# Minibinder variants against Na(+)-translocating NADH-quinone reductase subunit F

The target is Na(+)-translocating NADH-quinone reductase subunit F from Negativicutes, possibly a single domain of it.

Target sequence: MPQLMTKEEIHEFGLQILSRYLEANAYEIEMMHPNMQMFPHIIAKKNGQLVFIIAATDVYPNKGSFADSEKAALLENAAKFDAQAACAYLGIANAAGAKAKDKELCGKAYKNANFLTDFGGLEFIYFKD

Starting binder: MPFSPNGRVLIITLNDDEEDEEEIEEIAKEIAEEWKEEFKEFIENGGEIIVITLSGKYIKIRKLLFS

The two are predicted to dock like this:
């Protein structure tokens, strides 16, 4: 019987996907750890510029999100290191459900299943002036 | 359907415990054929579709739509 991923496993899966995307897009991963509660989740560098990244991953039909206070804290911390701050919001769907056009199965995040991951790219945040 | 029309990147994640690149590309092609019109529309609207395997392979789906 297939087992569903836990919230922690979904988060770790999202980080793995995001890290592969980042590396394929000329980022170097300086730090990554699986703890959902420790920001930033990833520190990456591109062209000498550091970026502090938090990522939220959820299962179809939902997508990850962060509160404004979490984003503000990230930006403040990134600024201390002369780094940019960015959010990544991921939504994963079971690919078997997608292939069968079965909405219920799309929401079954089984371990070791294939997935479609909806990702809007890094969303950079900045201080308002 | 299971992805948002305003998404910028769609990532297909394949478990490649089995293996070889040829088999993985066939699975990706089957998914692309099933969603052929939606994938083409997504790309035309500025989206990017990629395949990432658990072993770390990275394949852009555009190549699989042309045949």
């Amino acid at each position: 019987m297939p087992q569903l991923m836990t919230k922690e496993e979904i988060h770790e899966f999202g980080l793995q996907i995001l890290s592969r995307y980042l590396e394929a897009n000329a980022y170097e991963i300086e730090m990554m750890h699986p703890n959902m509660q420790m920001f930033p989740h990833i520190i990456a560098k591109k062209n000498g510029q550091l970026v502090f990244i938090i990522a939220a991953t959820d299962v179809y039909p939902n997508k990850g999100s962060f509160a404004d206070s979490e984003k503000a804290a990230l930006l403040e911390n990134a600024a201390k290191f002369d780094a940019q701050a960015a959010c990544a919001y991921l939504g994963i769907a079971n690919a078997a459900g997608a292939k069968a056009k079965d909405k219920e199965l799309c929401g079954k995040a089984y371990k070791n299943a294939n997935f479609l991951t909806d990702f809007g790219g890094l969303e950079f945040i900045y201080f308002k002036d | 359907m299971p992805f948002s029309p305003n998404g910028r990147v769609l990532i297909i994640t394949l478990n490649d415990d089995e293996e070889d690149e040829e088999e993985i590309e066939e699975i990706a092609k089957e998914i692309a054929e099933e969603w052929k019109e939606e994938f083409k529309e997504f790309i035309e609207n500025g989206g990017e579709i990629i395949v990432i395997t658990l072993s770390g392979k990275y394949i852009k789906i555009r190549k699989l739509l042309f045949s």

All structures and binding effects described here come from computation, not measurement.

## The binder's strands

M1->A/L10->H/I11->M changes the binder's N-terminus and first strand. The starting design, which serves as the template, has no reliable placement on the target, so the old residues have no assignable contacts. The variant ranks worse and is also left unplaced.

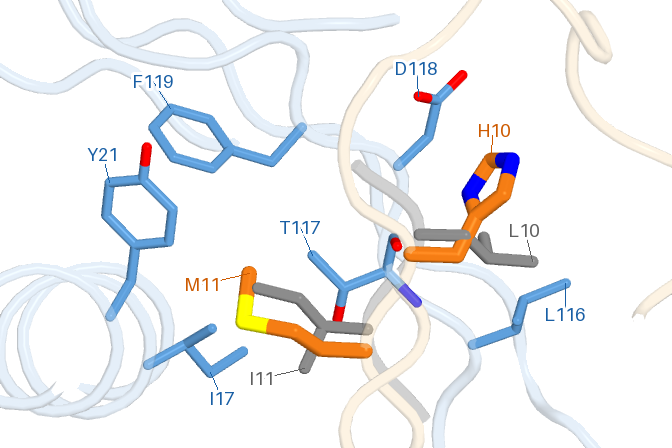
Binder I11->M and L10->H near target I17, Y21 and L116 to F119, with old side chains gray, new ones orange and target residues blue. Here and below, any dashes link polar atoms that lie close in one sampled model; some don't hold up in repeat predictions, and the text doesn't count them.

T13->L/I50->K puts a hydrophobic side chain on the first strand and a charge on the second, at positions with no established partners. The variant comes out behind in the prediction. Its pose remains uncertain, leaving no contacts to explain the drop.

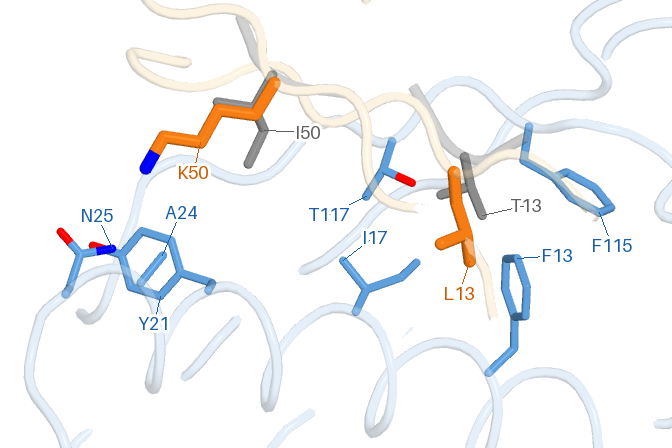
Binder T13->L and I50->K with target F13, I17, Y21 and N25.

F3->I/Y58->I removes aromatic rings, neither with known contacts, from the N-terminal loop and third strand. By the score this variant is inferior, and it finds no dependable binding mode.

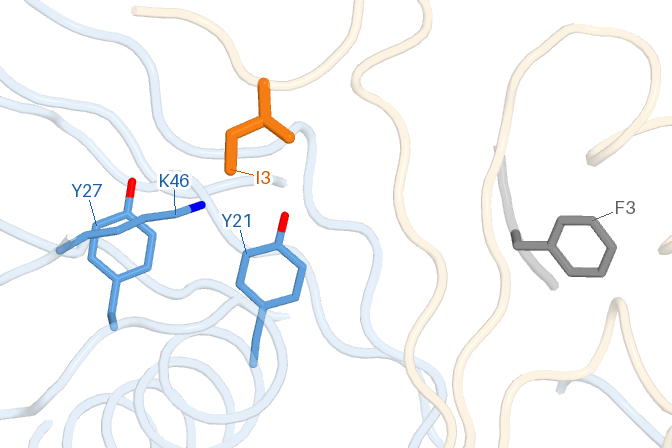
Binder F3->I near target Y21, Y27 and K46, with the old binder laid onto the new pose.

I11->K/I12->F replaces adjacent first-strand isoleucines, whose partners are likewise undefined, with a charge and a ring. Predicted affinity falls, and the placement is still too doubtful to interpret.

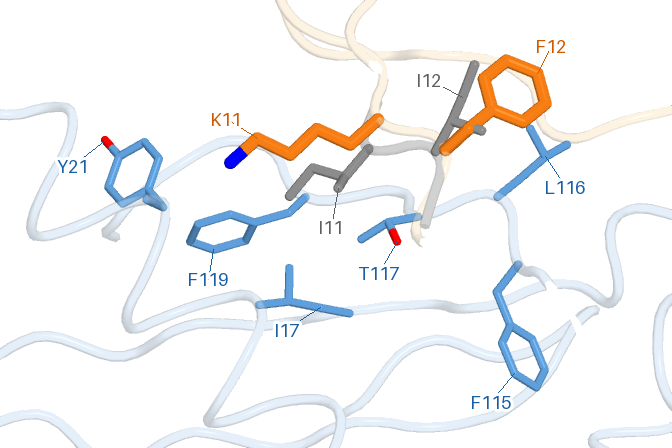
Binder I11->K and I12->F beside target I17, Y21, L116 and F119.

E34->R/I52->L reverses a charge on the helix and reshapes a second-strand side chain, again with no old contacts to go on. The variant ranks worse, without a credible pose. The starting design stays the template.

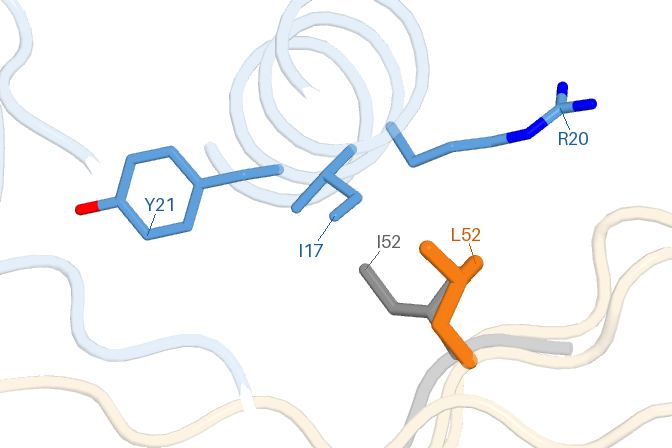
Binder I52->L with target I17, R20 and Y21.

## The loops flanking the first strand

R8->K/N15->A alters the loop at each end of the binder's first strand, where neither old residue has a defined contact. The variant comes out far ahead in the prediction and becomes the template.

The binder now has a confident pose. Its K8 rests on target G120, while its A15 packs against target N112 and makes a backbone hydrogen bond to target N114. Between them, binder V9 and T13 pair backbone to backbone with target F119 and F115, joining the two proteins strand to strand. Smaller side chains at the ends may let the strands lie together, though neither replacement is tested alone.

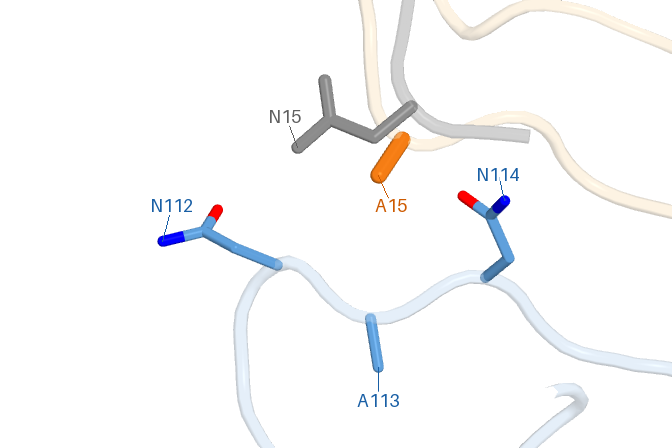
Binder N15->A next to target N112, A113 and N114.

K8->R/G56->R restores arginine where the binder's lysine lies on target G120, and enlarges a glycine that only grazes target R20. Predicted affinity falls steeply, and the pose becomes unreliable. Arginine may fit poorly at position 8, or the new charge at 56 may repel target R20.

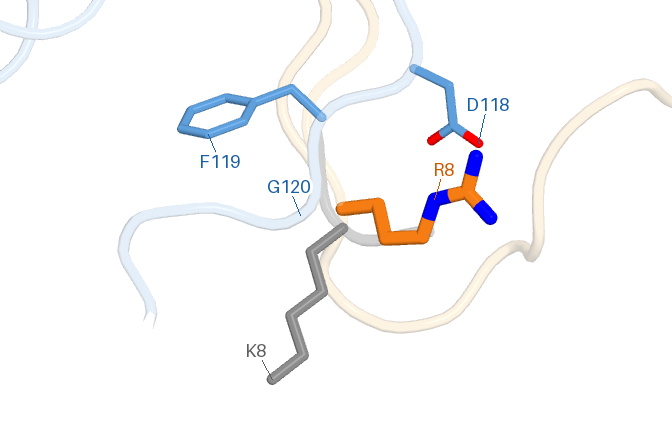
Binder K8->R by target D118, F119 and G120.

In V9->I/E48->K, the binder's valine packs on target Y21 and F119, and its glutamate brushes target Y21 and N25. The modelled interface deteriorates. Isoleucine keeps the valine's packing and backbone bond, but lysine finds no stable partner, and binder F3 leaves target D118. The charge reversal seems the likelier cause.

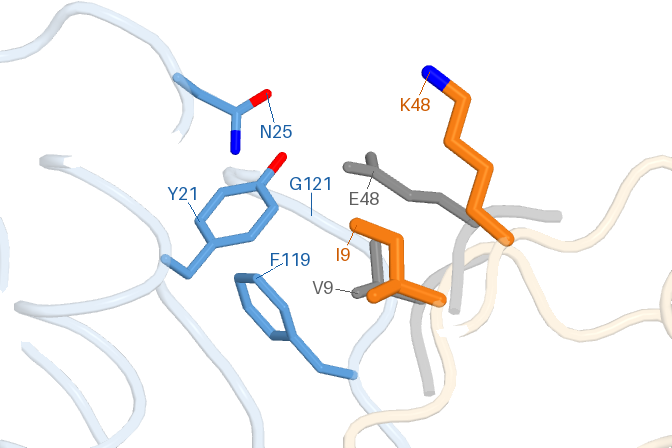
Binder V9->I and E48->K with target Y21, N25 and F119.

K8->N/T13->Y/G56->Y changes the binder residues lying on target G120, on target F13 and, faintly, on target R20. The threonine also pairs with the backbone of target F115. This variant ranks far worse and has no trustworthy pose. Tyrosine could crowd the paired strands, but the replacements cannot be separated.

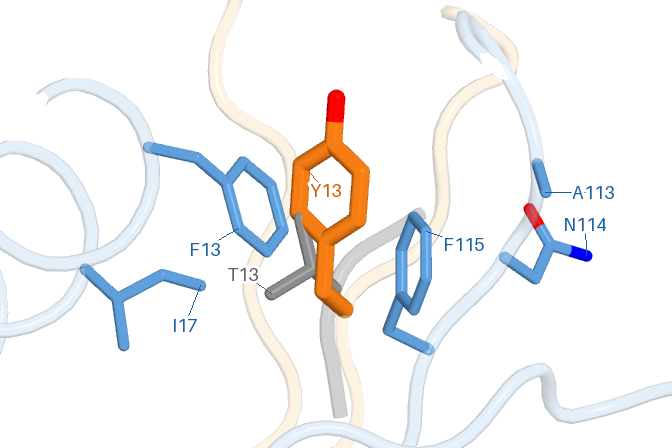
Binder T13->Y among target F13, I17, N114 and F115.

K8->W/W35->S puts a large ring in place of the lysine on target G120 and removes the ring that packs on target A98. The result is far inferior by the score, with the placement again uncertain. Every departure from binder K8 has lost the pose, though always alongside another replacement that could be responsible.

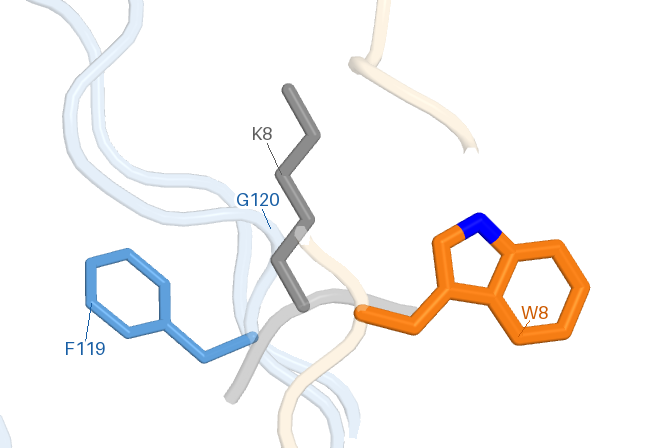
Binder K8->W near target F119 and G120, with the variant laid onto the earlier design's pose.

## The binder's helix and the paired strands

N6->E/I31->Y changes a loop residue and a helix residue, neither in steady contact with the target. Predicted affinity rises sharply, and the variant is adopted as the template.

Binder Y31 packs on target A95 and K99 and hydrogen-bonds to target N114, whereas binder E6 stays free. The tyrosine is the likelier contributor, since its ring can span a gap that isoleucine leaves and still offer a polar tip. Binder P2, T13 and W35 also gain packing on target L116, I17 and K99 respectively, while binder F3 and E34 lose their contacts with target D118 and K99.

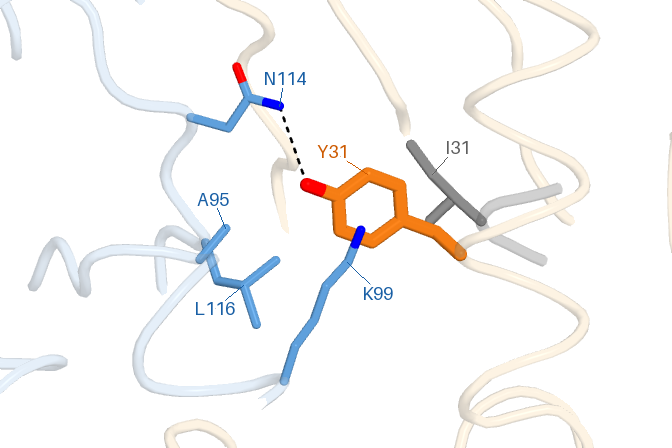
Binder I31->Y with target A95, K99, N114 and L116.

V9->I/E48->K is tried on this template, where the valine still sits on target Y21 and F119 and the glutamate now packs on and hydrogen-bonds to target Y21. The variant comes out far behind in the prediction. Isoleucine preserves the valine's contacts, but lysine merely skims target N25. Binder I11, T13 and K60 also lose contacts with target Y21, I17 and N25 respectively, suggesting a loosening along this target helix.

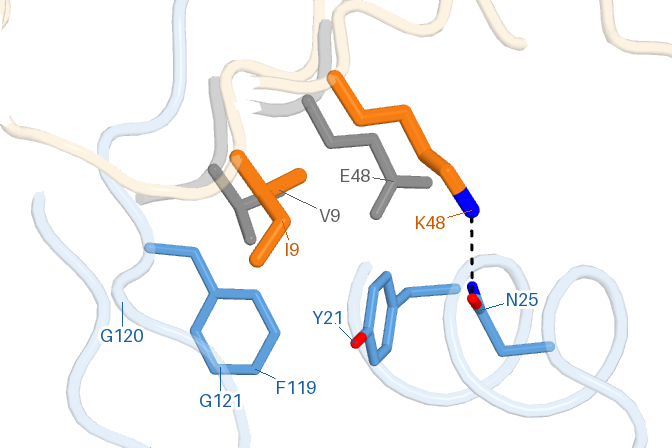
Binder V9->I and E48->K near target Y21, N25, F119 and G120.

F3->M/L10->Q/I12->R replaces hydrophobic binder residues around target L116. F3 and I12 pack on it, and L10 lightly touches it and target T117. The modelled interface deteriorates severely, leaving no dependable pose. Polar and charged side chains probably make poor cover for this leucine.

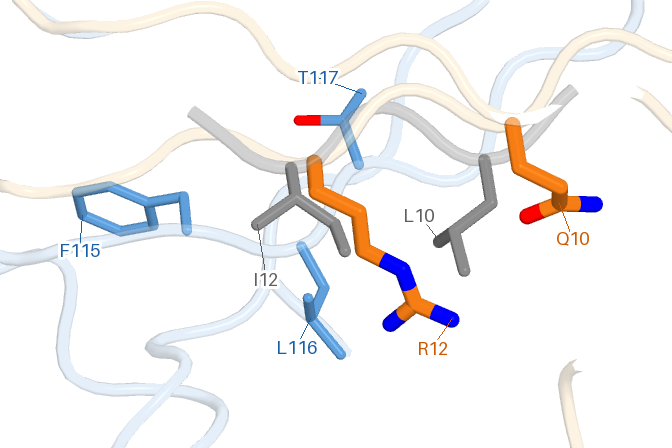
Binder I12->R and L10->Q by target F115, L116 and T117, with the variant laid onto the earlier design's pose.

E25->K/W35->F/L64->E changes two binder residues without steady target contacts, along with the tryptophan that lies on target A98, K99 and L116. The variant is superior by the score and takes over as the template.

Binder F35 keeps target A98 and K99 but gives up L116, and the new charges stay off the interface. Binder P2 shifts from target L116 to C106, while binder F3 and E34 regain target D118 and K99. The smaller ring may let its neighbours settle, although the charge changes could also contribute.

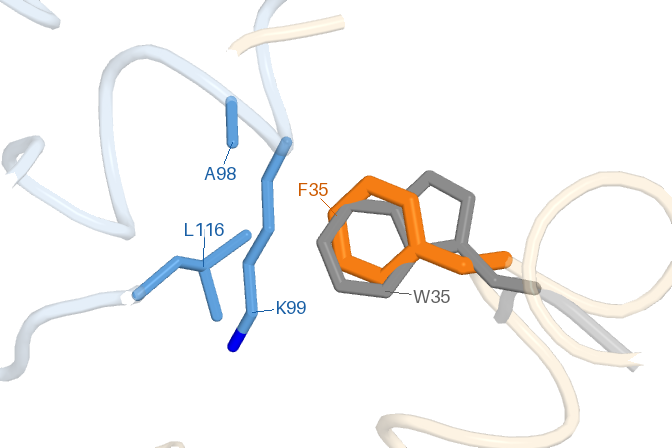
Binder W35->F against target A98, K99 and L116.

## Facing the target's helices

V9->I/E19->L/S67->N combines a larger side chain at the valine on target Y21 and F119 with changes at two loop positions that lack stable contacts. Predicted affinity is essentially unchanged, so the template is kept.

Isoleucine makes the valine's contacts, and the loop residues remain unengaged. Binder I52 gains target R20, while binder I11 and T13 lose packing on target Y21 and I17, and binder E48 loses its hydrogen bond to target Y21.

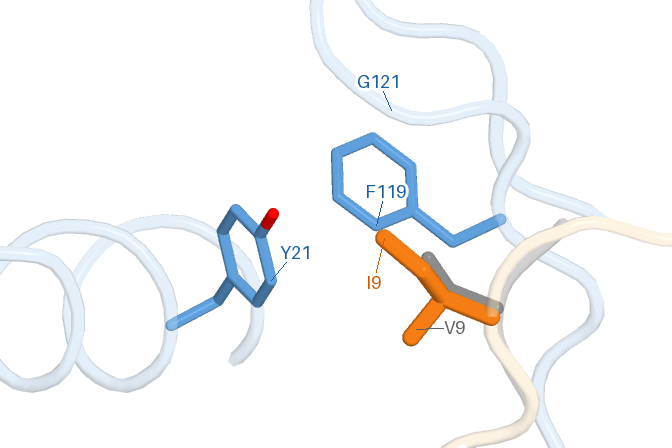
Binder V9->I with target Y21, F119 and G121.

V9->I/E48->K returns on the present template, with the valine on target Y21 and F119 and the glutamate hydrogen-bonded to target Y21. It ranks worse. Lysine makes no lasting contact, and although binder I52 gains target R20, binder T13 and K60 lose target I17 and N25.

Because V9->I appears tolerated without it, E48->K is the probable liability. The missing bond to target Y21 cannot be the whole reason, as the previous variant loses it at no evident cost. A positive charge may itself suit this spot poorly.

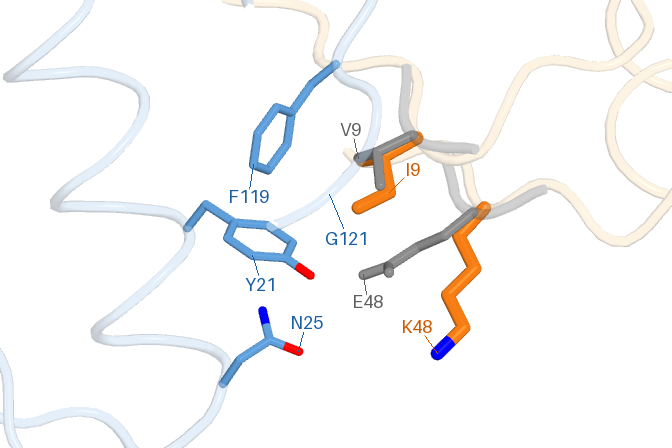
Binder V9->I and E48->K beside target Y21, N25, F119 and G121.

I12->L/E48->Y/Y58->W changes binder residues that touch target L116, Y21 and A24 respectively. The variant falls far behind in the prediction.

Leucine keeps target L116, tyrosine hydrogen-bonds to target N25 instead of Y21, and tryptophan spreads over target R20, E23 and A24, bonding to E23. Further contacts form with target F115 and R20, but binder P2, K8 and I11 lose target A93, G120 and Y21. The contacts do not clearly explain so large a drop; the bulkier rings may shift the binder from its better seating.

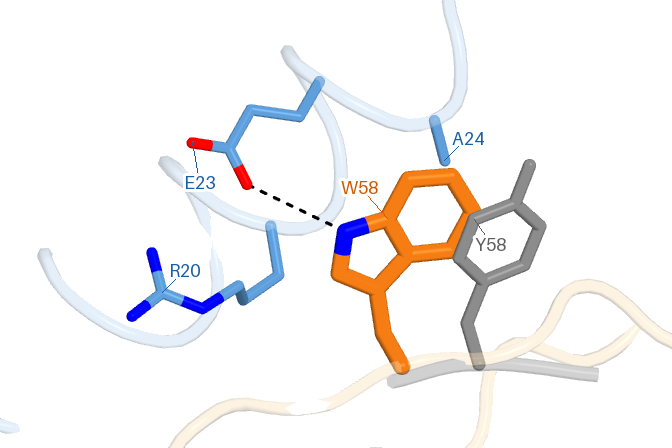
Binder Y58->W with target R20, E23 and A24.

V9->I/D16->N again enlarges the valine on target Y21 and F119, and neutralizes a loop aspartate with no steady partner. The variant ranks about level with the template, which stays. Asparagine remains free, and the contacts shift just as they do with V9->I/E19->L/S67->N. The extra methyl group at position 9 seems to be accommodated without benefit.

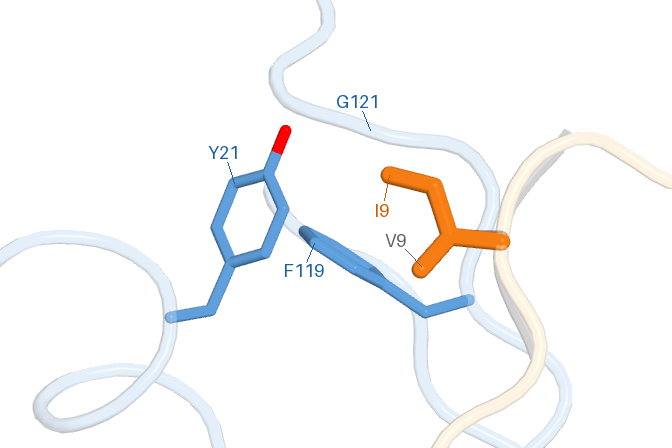
Binder V9->I near target Y21, F119 and G121.

Y31->E/F35->M/L54->D replaces binder residues on two patches. Y31 packs on target A95, K99 and L116 and bonds to N114, while F35 lies on target A98 and K99. L54 packs on target F13 and Q16, with a backbone hydrogen bond to R20. Predicted affinity drops heavily.

Glutamate retains target A95 and the N114 bond, and methionine touches target A98 and L116, but neither covers K99. Aspartate disengages, and binder I11 loses target Y21 and F119. Binder E48 also loses its bond to target Y21, though I52 gains target R20. Reduced hydrophobic packing is a plausible cause, with no single replacement isolated.

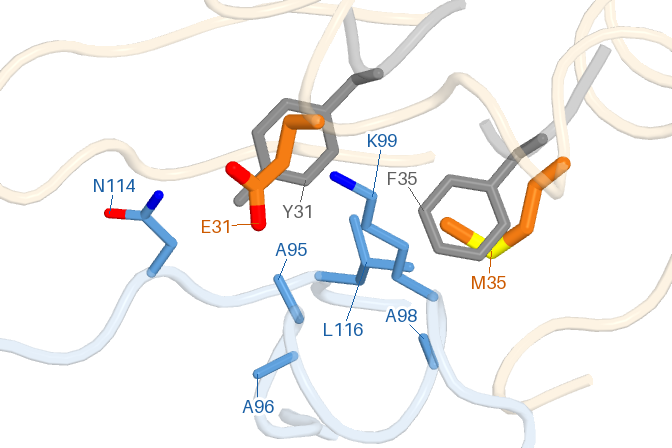
Binder Y31->E and F35->M among target A95, A98, K99, N114 and L116, with the old binder laid onto the new pose.

## The whole interface

The best design carries N6->E/R8->K/N15->A/E25->K/I31->Y/W35->F/L64->E. It ranks far better than the start and has a confidently predicted interface.

Final binder: MPFSPEGKVLIITLADDEEDEEEIKEIAKEYAEEFKEEFKEFIENGGEIIVITLSGKYIKIRKELFS

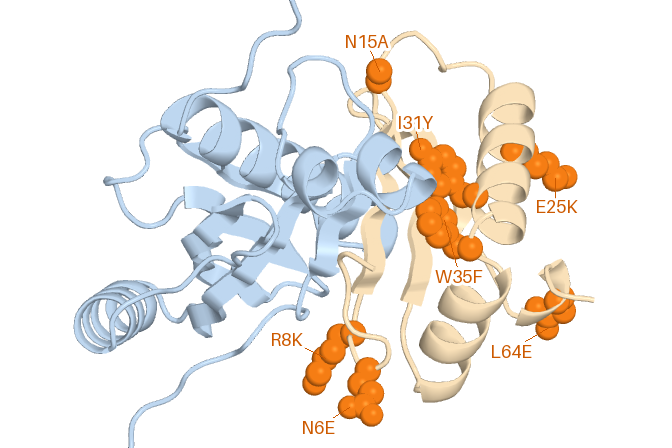
The final complex, with the target pale blue, the binder pale orange and side chains that differ from the start as orange spheres.

The predictions favor a binder strand that pairs with the target's backbone at F115, T117 and F119. On one face, binder V9 (or isoleucine), I11 and a compact T13 cover target F13, I17, Y21 and F119. On the other, hydrophobic binder I12 and F3 cover target L116. Lysine at binder position 8 and alanine at 15 are favored at the strand's ends.

Beside the strand, the models favor aromatic side chains against target A95, A98 and K99: tyrosine at binder position 31, which also reaches target N114, and phenylalanine at 35. Along the target helix from F13 to N25, they favor hydrophobic binder I52 and L54, glutamate at 48, tyrosine at 58 and the retained K60.

Lysine at binder position 48 is the best-supported thing to avoid. Charged or polar replacements at 10, 12 and 54, bulky residues at 13 and 56, and larger rings at 48 and 58 are also disfavored in the predictions, although each is seen only in combination with other replacements.